Researcher: The target is the ADF-H domain of Saccharomyces cerevisiae twinfilin-1: PLSLTFRVNSEKPINEILDSEGKNLIIFQIDPSNETIQIVQSDTCPSVDELYIDLPGPSYTIFRQGDSSFFIYSCPSGSKVKDRMIYASNKNGFINYLKNDQKIAFSKVVEIGDFVELDKSLLMATNK

The starting antibody Fv, with its heavy (HC) and light (LC) chains each numbered sequentially, is: VH: EVQLVQSGAEVKKPGESLKISCKGSGYDELYALYGWVRQMPGKGLEWMGIILPGDSDARYSPSFQGQVTISADKSITTAYLQWSSLKASDTAMYYCARIDDDTGSIYWGQGTLVTVSS VL: DIVMTQTPLSSPVTLGQPASISCRSSQSLYDYRGNSDLSWLQQRPGQPPRLLIYDATNRASGVPDRFSGSGAGTDFTLKISRVEAEDVGVYYCMQFWTISYTFGGGTKVEIK

Predicted complex (target, then binder):
């Protein structure tokens, strides 16, 4: 079993943001200095066509549309090796935390480099 | 101020196992990269692999994948390089390195000479 | 793997004269901040490697100013403006852009 090395630092439970506040997009980044996974953006994104992540480093993203929830691990070109290793190591533990603690299960887990690599047609096909 | 102290020289026979160590000291980051470098007699430097202490998975250069095991103990800031069965061709100097990949700064251990002969 | 091609293999130099070492990577080494993930190392005879230059152009602490690094992306140069006896050794470029770090083949600097 995987263990989460970093604490999730959020003022509100993640499932409350998704269910009660009507947000369907949450972007997370790891803060190694404080050993935390932090929300850096939460938003309402009307469709996958408008999905856009413009961050200089790696991130984890929850995107929800309809009954489908997606986990996107983005690791942009030129990210530092240490960051690549940290995000890769913590990905599965964070997904398990979201599933077991926050009751958020994902239809699809997607790994990409730069955000332009995201195959939005594949996500839309899954949504059918 | 950062220092890397490696375990002492080893003289071994083919087929024996070996684990050498590299202990870091000074003001270490929580997530500092450690690596191992081989230098065969009269030859250049070769990266073997890297690890973050606290991460269970090392990352290996292709020619070293499956040939050695790299591990770390975060609680004592020590990285290890291990062979299950040494070969004569493993005779080399082995350096550990601590890399700050934000800047490319590197701190080097003093080296561990491993001699494998019948 | 990123291939690091280093020239020349050997650079015999008269004391006080300059030396220049070239390193070329098989792909771009720019990181997300615009720095080039390349370091230059010196290995004096019988000693561990020593960092000379980080991020392609920055001298490490304690490195004399006769050493300078230049270049970006794929093409890099280490220059020694006036070679001294203590500069004898092998010089390596190293990329740290990928998890699988690689060295150049080395350049031996020696006094002729």
């Amino acid at each position: 079993p995987l263990s989460l090395t970093f604490r999730v630092n959020s003022e509100k439970p993640i499932n409350e943001i998704l269910d009660s506040e009507g947000k369907n997009l949450i972007i997370f980044q790891i803060d190694p200095s404080n050993e935390t996974i932090q929300i850096v953006q939460s938003d309402t994104c009307p469709s996958v066509d408008e999905l856009y992540i413009d961050l200089p480093g790696p991130s984890y993203t929850i995107f929800r549309q309809g009954d489908s929830s997606f986990f996107i691990y983005s690791c942009p070109s030129g990210s530092k090796v240490k960051d690549r290793m940290i995000y890769a190591s913590n990905k599965n533990g964070f997904i398990n935390y979201l599933k077991n603690d926050q009751k958020i299960a994902f239809s699809k887990v997607v790994e990409i480099g730069d955000f332009v690599e995201l195959d939005k047609s594949l996500l839309m096909a899954t949504n059918k | 101020e950062v220092q890397l102290v490696q375990s002492g020289a080893e003289v071994k026979k083919p087929g024996e196992s070996l684990k050498i160590s590299c202990k870091g000291s000074g003001y270490d980051e929580l997530y500092a990269l450690y690596g191992w470098v081989r230098q065969m007699p009269g030859k250049g430097l070769e990266w073997m692999g890297i690890i973050l202490p606290g991460d269970s998975d090392a990352r290996y250069s292709p020619s070293f994948q499956g040939q050695v095991t790299i591990s770390a103990d975060k609680s004592i800031t020590t990285a290890y390089l291990q062979w299950s069965s040494l070969k004569a061709s493993d005779t080399a100097m082995y350096y550990c390195a601590r890399i700050d990949d934000d800047t490319g700064s590197i701190y080097w251990g003093q080296g561990t000479l491993v001699t494998v002969s019948s | 793997d990123i291939v690091m091609t280093q020239t020349p293999l050997s650079s015999p130099v008269t004391l006080g004269q300059p030396a220049s070492i070239s390193c070329r990577s098989s792909q771009s080494l720019y990181d997300y901040r615009g720095n080039s993930d390349l370091s230059w190392l010196q290995q004096r005879p019988g000693q561990p490697p020593r960092l000379l230059i980080y991020d392609a152009t920055n001298r490490a602490s304690g490195v004399p100013d006769r050493f300078s690094g230049s270049g970006a992306g794929t093409d890099f140069t280490l220059k020694i403006s006036r070679v001294e006896a203590e500069d004898v050794g092998v010089y390596y470029c190293m990329q740290f852009w990928t998890i699988s770090y690689t060295f150049g083949g080395g350049t031996k600097v020696e006094i002729k």

Modeller: Every structure and binding effect we discuss is a computational prediction, not a measurement.

Researcher: In the first trial, does binding get worse or better with HC D55I?

Modeller: Better, the predictions say, so it becomes the baseline. In CDR-H2, the aspartate hydrogen-bonds to target S89, whereas isoleucine rests against target I86. HC D57 also gains contact with target M85. This nonpolar face of the target's helix seems to suit a branched hydrocarbon better than a charge.

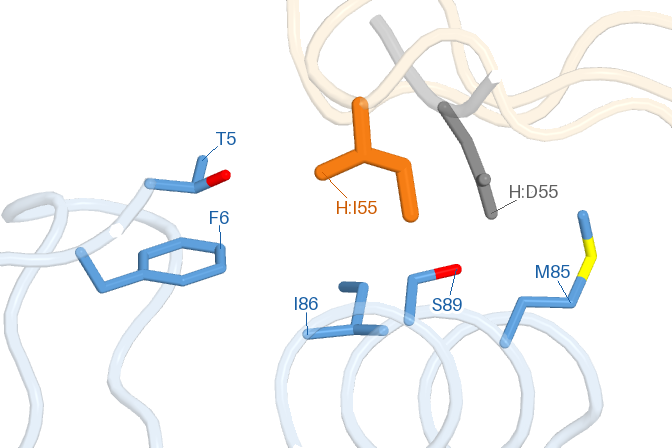
HC D55I, with the old side chain gray, the new one orange, and target T5, F6, M85, I86 and S89 blue. Only one of the repeated predictions is pictured each time, with dashes for its possible hydrogen bonds; only those that persist from model to model count as bonds in the text.

Researcher: Would LC Y32L with LC Y101H hurt the binder's grip?

Modeller: No, the modelled grip improves, and both changes carry forward. LC L32, in CDR-L1, keeps the backbone hydrogen bond to target G78 and exchanges contact with target G57 for P76 and S77. LC H101 touches target V81, as the tyrosine does. Leucine may fit the target loop more closely, though either change could be responsible.

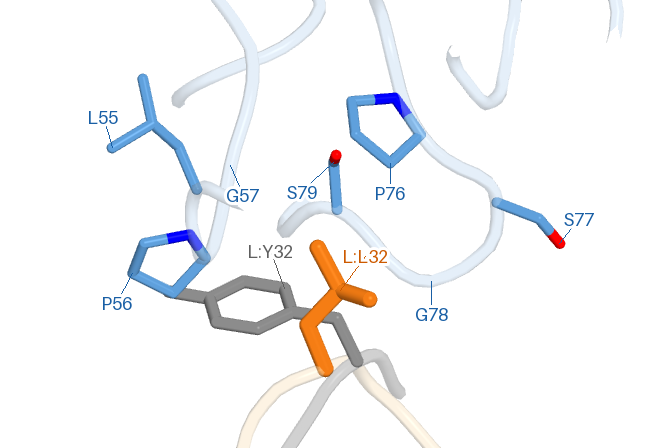
LC Y32L beside target P56, G57 and P76 through S79.

Researcher: Would you expect HC D101E with LC D31N, W97Y and I99T to loosen the hold?

Modeller: No, the predicted hold is about the same, so the baseline stays. HC E101, in CDR-H3, hydrogen-bonds to the backbone of target V81 as well as K82, and LC Y97, in CDR-L3, to that of target G78. However, the salt bridges from LC D31 and D37 to target K80 disappear. Gains and losses may cancel.

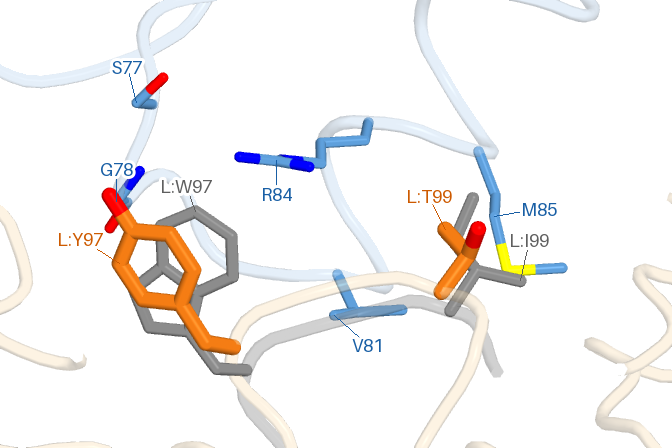
LC W97Y and I99T with target S77, G78, V81, R84 and M85.

Researcher: Is HC I51F with LC D31T, F96V and W97D a gain, a loss or neutral for binding?

Modeller: A large predicted loss, and the changes are dropped. They remove the LC D31 salt bridge to target K80 and the LC W97 ring that lies against target G78. The other two positions have little target contact. With no reliable model of the new complex, the cause remains open.

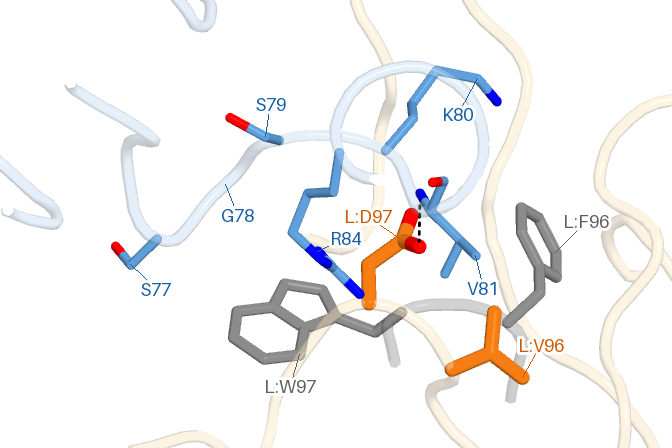
LC W97D and F96V with target S77 through V81 and R84.

Researcher: A colleague thinks the variant with HC L52V, D57W, D101E and D102E binds more poorly than the baseline. Is that true?

Modeller: Yes, far more poorly by prediction, so it is set aside. In the baseline, HC L52 contacts target K82, M85 and I86, and HC D102 forms a salt bridge with K82. Shortening that leucine or adding a bulky tryptophan nearby could spoil the fit, but the variant's placement is too uncertain to tell.

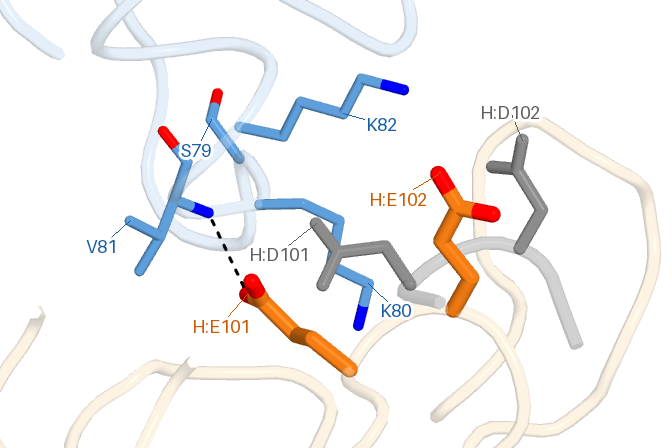
HC D101E and D102E with target S79 through K82.

Researcher: Is binding lost with HC G54L and D101E plus LC D31N and W97Y?

Modeller: No, a slight gain is predicted, and all four join the baseline. HC L54 reaches target F6, where glycine has no side chain to offer. HC E101 hydrogen-bonds to the target backbone at V81 and K82, and LC Y97 at G78. LC N31 gives up the salt bridge to target K80 and touches G78. Three of these changes also appear in the neutral third trial, which hints at a role for the leucine, although that trial includes LC I99T too.

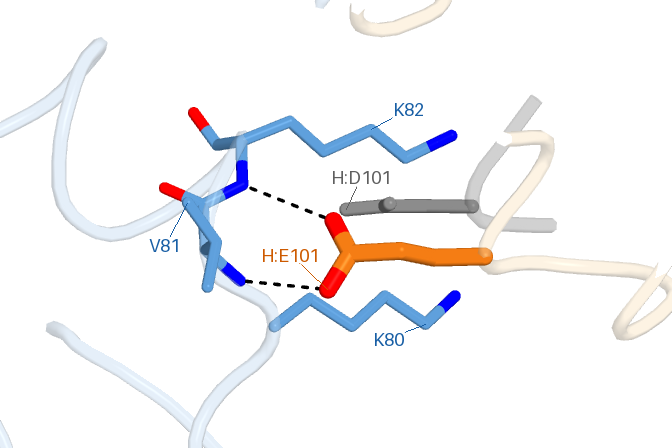
HC D101E beside target K80, V81 and K82.

Researcher: Does binding get worse or better with HC E29F and L30K plus LC I99T?

Modeller: Slightly better, as computed, and all three are kept. HC K30, in CDR-H1, forms a salt bridge with target E35, where the baseline leucine has no lasting contact. LC T99 keeps target V81 and adds M85, while HC position 29 has no regular partner either way. The charge pairing is a plausible contributor, but it isn't tested alone.

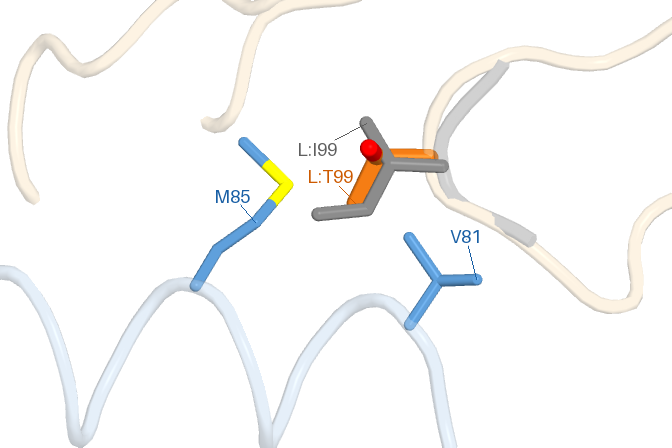
LC I99T with target V81 and M85.

Researcher: Would HC Y31M with LC F96I hurt the grip?

Modeller: No, binding is expected to hold steady, and the baseline stands. HC M31 trades a hydrogen bond to target E35 for contact with P32, while its backbone still bonds to target K82. LC position 96 only grazes target V81 with either side chain.

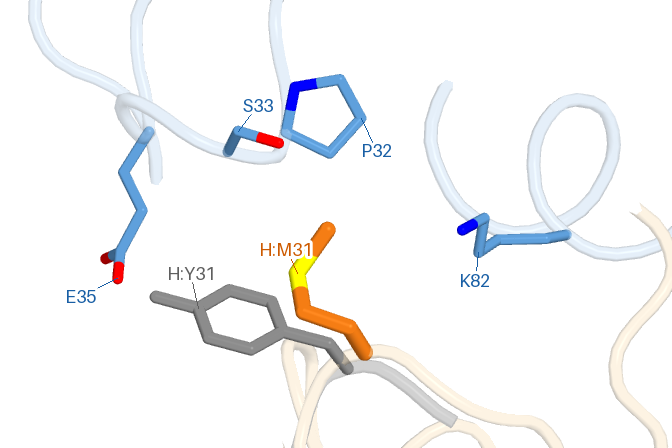
HC Y31M with target P32, S33, E35 and K82.

Researcher: Would you expect HC L33R with LC T99L to loosen the hold?

Modeller: Yes, the predicted hold loosens greatly, and neither is kept. Both baseline residues sit against target V81 and M85. Arginine would bring a long, charged side chain to that nonpolar patch, and leucine might crowd it. These are inferences, since no dependable bound arrangement emerges.

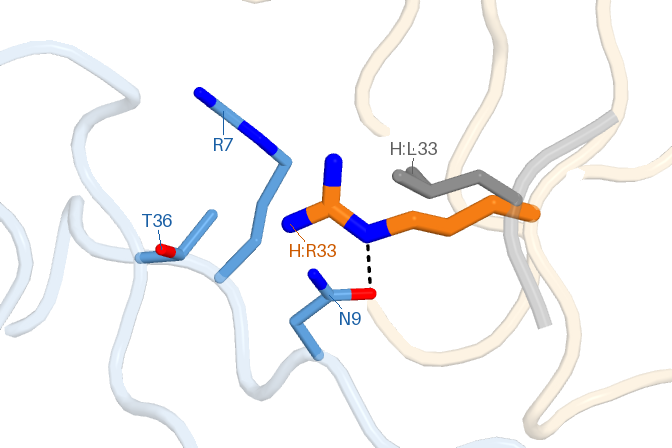
HC L33R, with the old binder laid onto the new pose, and target R7, N9 and T36.

Researcher: How would you label HC Y31S: gain, loss or neutral?

Modeller: Neutral in the predictions, so the baseline is unchanged. Serine loses the hydrogen bond to target E35 but preserves the one from its own backbone to target K82. The tyrosine ring appears dispensable here.

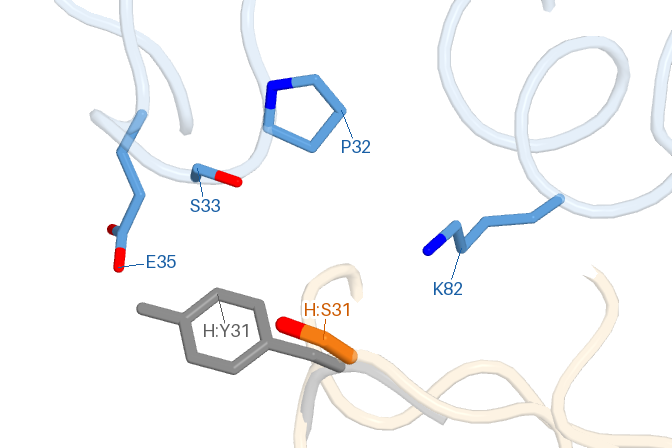
HC Y31S with target P32, S33, E35 and K82.

Researcher: Is it true that HC Y31F, L54V and I55Y together give poorer binding?

Modeller: Yes, predicted binding is weaker, and none carries forward. HC F31 touches target F6 and E35 but lacks the tyrosine's hydrogen bonds. The shorter HC V54 loses target F6 and E35. HC Y55 leaves target F6 and M85 for T5, S89 and a hydrogen bond to N90. That polar bond may not repay the lost packing.

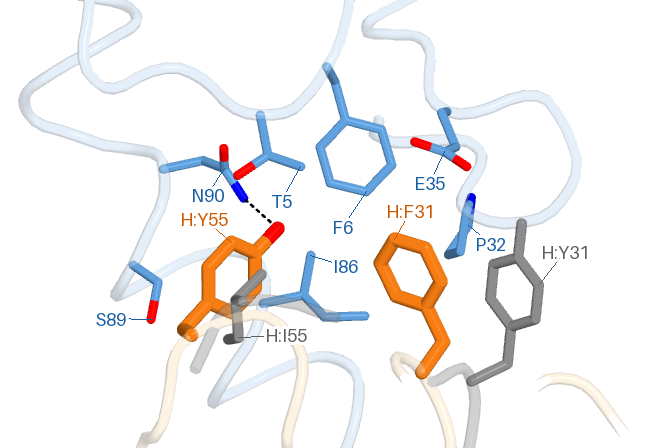
HC I55Y and Y31F with target T5, F6, E35, I86, S89 and N90.

Researcher: Is binding lost with HC Y31Q and I50L?

Modeller: No, modelled binding rises slightly, making this the baseline. HC Q31 retains the backbone bond to target K82, adds another hydrogen bond to it, and bonds to the backbone of target P32 in place of E35. Its amide can both donate and accept, which may suit this spot. HC L50 touches target M85 just as isoleucine does, and its share of the effect is unknown.

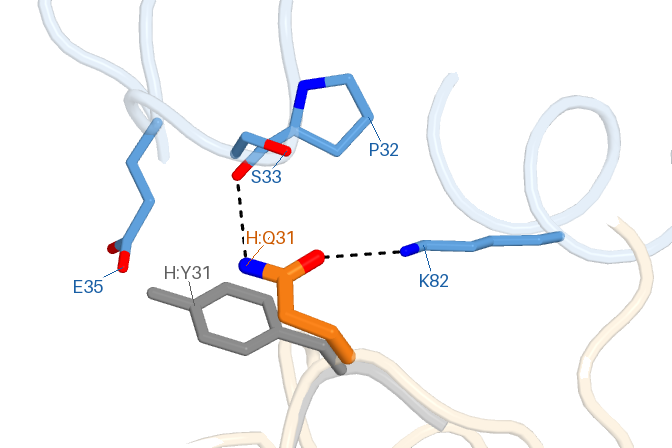
HC Y31Q with target P32, S33, E35 and K82.

Researcher: Does LC Y30L make binding worse or better?

Modeller: Most likely neither, going by the predictions, so the tyrosine stays. It only brushes target G78, and leucine makes no consistent contact, so little seems at stake at this edge of CDR-L1.

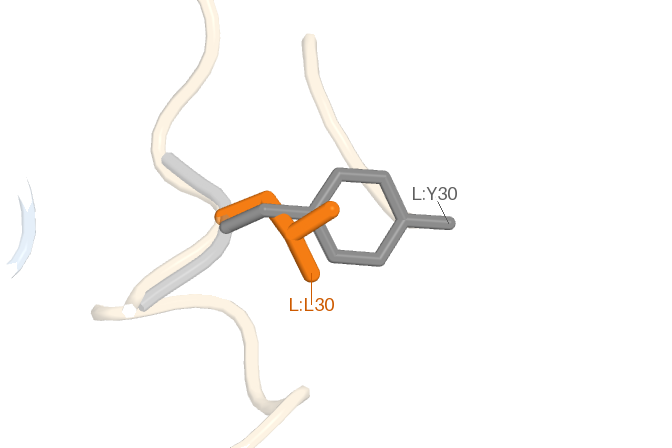
LC Y30L, with no target residue near enough to draw.

Researcher: Would HC L54V and I55Y on their own hurt the grip?

Modeller: Yes, they weaken computed binding greatly and are discarded. HC V54 gives up target F6, P32 and E35 for L4. HC Y55 keeps target I86 and meets S3, L4, S89 and N90, but again loses F6 and M85. Neither position now covers target F6, suggesting that this packing matters more than touching a wider area.

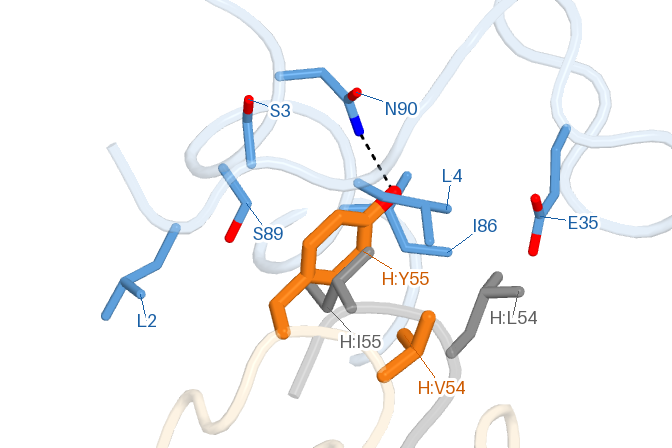
HC I55Y and L54V with target S3, L4, E35, I86, S89 and N90.

Researcher: Would you expect HC I55Y and E101Q to loosen the hold?

Modeller: Yes, it loosens in the model, and the baseline remains. HC Y55 once more loses target F6 and M85. HC Q101 keeps the glutamate's contacts but removes a negative charge near target K80 and K82. Either could be costly, though every variant with HC I55Y fares worse.

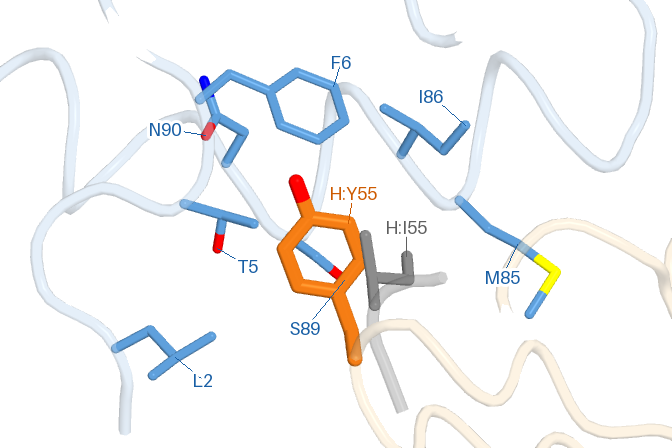
HC I55Y with target T5, F6, M85, I86, S89 and N90.

Researcher: Is HC Q31Y with LC R33D a gain, a loss or neutral?

Modeller: Neutral, as predicted binding goes, and neither is adopted. HC Y31 recovers its hydrogen bond to target E35 and keeps the backbone bond to K82. An aspartate might seem a natural partner for target K80, but LC D33 hardly reaches it and forms no salt bridge.

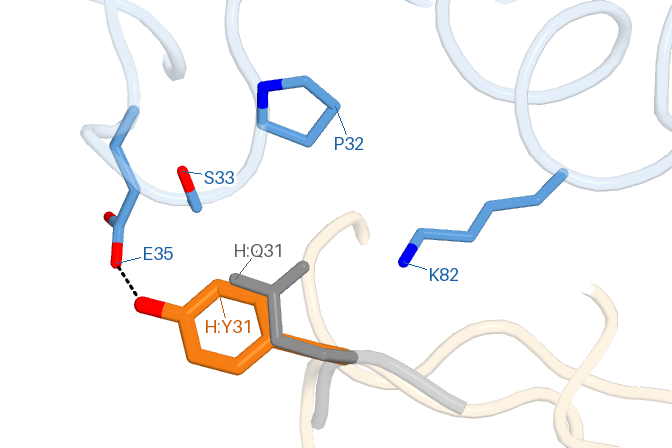
HC Q31Y with target P32, S33, E35 and K82.

Researcher: My colleague expects poorer binding from HC L54F with LC Y97Q. Do you agree?

Modeller: Yes, the prediction is weaker binding, so both are left out. HC F54 keeps the leucine's partners and adds target I86, but neighbouring HC I55 loses target F6. LC Q97 loses the packing on target S77 and G78 and the hydrogen bond to G78. Crowding in CDR-H2 or the missing tyrosine could each explain it.

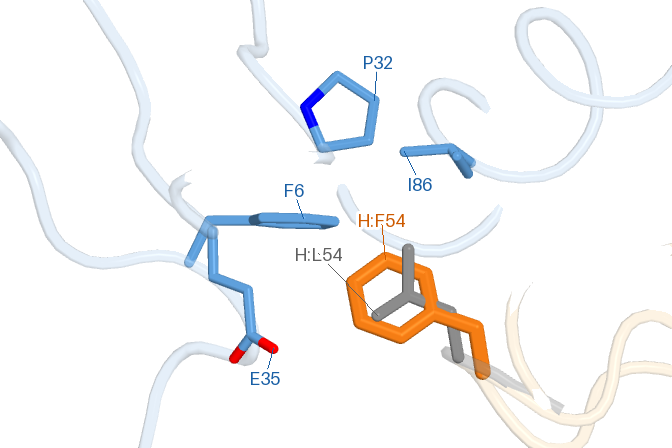
HC L54F with target F6, P32, E35 and I86.

Researcher: Is binding lost with HC K30Y, Q31W and E101W plus LC T98W?

Modeller: Yes, predicted binding declines sharply, and the baseline stays. Large aromatics replace side chains that pair with target E35 and hydrogen-bond to target P32, V81 and K82. Lost polar partners and excess bulk are both plausible causes, but there is no trustworthy structure to distinguish them.

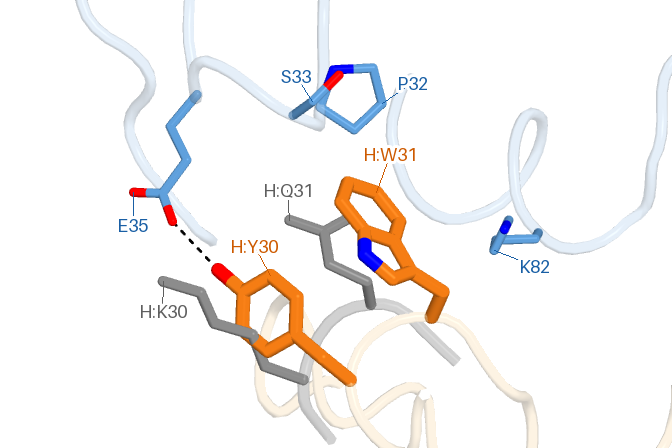
HC Q31W and K30Y with target P32, S33, E35 and K82.

Researcher: Does binding get worse or better with HC I55F and E101Y plus LC T98Q?

Modeller: Worse, by prediction, so none is kept. HC F55 retains target F6 but leaves M85 and I86. HC Y101 touches target V81 without the glutamate's hydrogen bonds to the target backbone. LC position 98 stays peripheral, so the HC changes are the likelier causes.

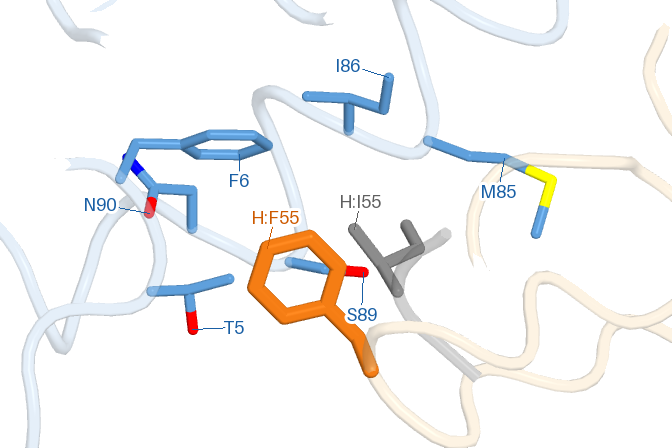
HC I55F with target T5, F6, M85, I86, S89 and N90.

Researcher: Which design is best overall?

Modeller: The baseline from the twelfth trial, which has a confidently modelled interface and is predicted to bind far better than the start. It carries HC E29F, L30K, Y31Q, I50L, G54L, D55I and D101E, with LC D31N, Y32L, W97Y, I99T and Y101H.

Its sequence is: VH: EVQLVQSGAEVKKPGESLKISCKGSGYDFKQALYGWVRQMPGKGLEWMGLILPLISDARYSPSFQGQVTISADKSITTAYLQWSSLKASDTAMYYCARIDEDTGSIYWGQGTLVTVSS VL: DIVMTQTPLSSPVTLGQPASISCRSSQSLYNLRGNSDLSWLQQRPGQPPRLLIYDATNRASGVPDRFSGSGAGTDFTLKISRVEAEDVGVYYCMQFYTTSHTFGGGTKVEIK

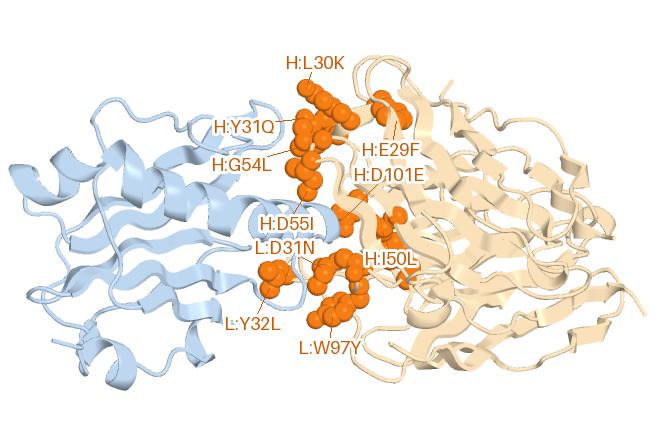
The final complex, with the target pale blue, the binder pale orange and the side chains that differ from the start as orange spheres.

Researcher: What does this target want from a binder?

Modeller: The predictions favor aliphatic side chains over target F6, V81, M85 and I86, supplied by HC L33, L50, L52, L54 and I55. Only the isoleucine's benefit is shown in isolation.

Around that patch, they favor polar groups that reach their partners: HC K30 for target E35, HC D102 for target K80, and HC E101 for the backbone of target V81 and K82. LC L32 and Y97 hold the loop around target G78 through packing and hydrogen bonds. HC position 31 accepts several side chains that preserve its backbone bond to target K82.

The combinations that fare worse suggest avoiding aromatics at HC 55 or 101, shortened side chains at HC 52 or 54, arginine at HC 33, and loss of the aromatic ring at LC 97.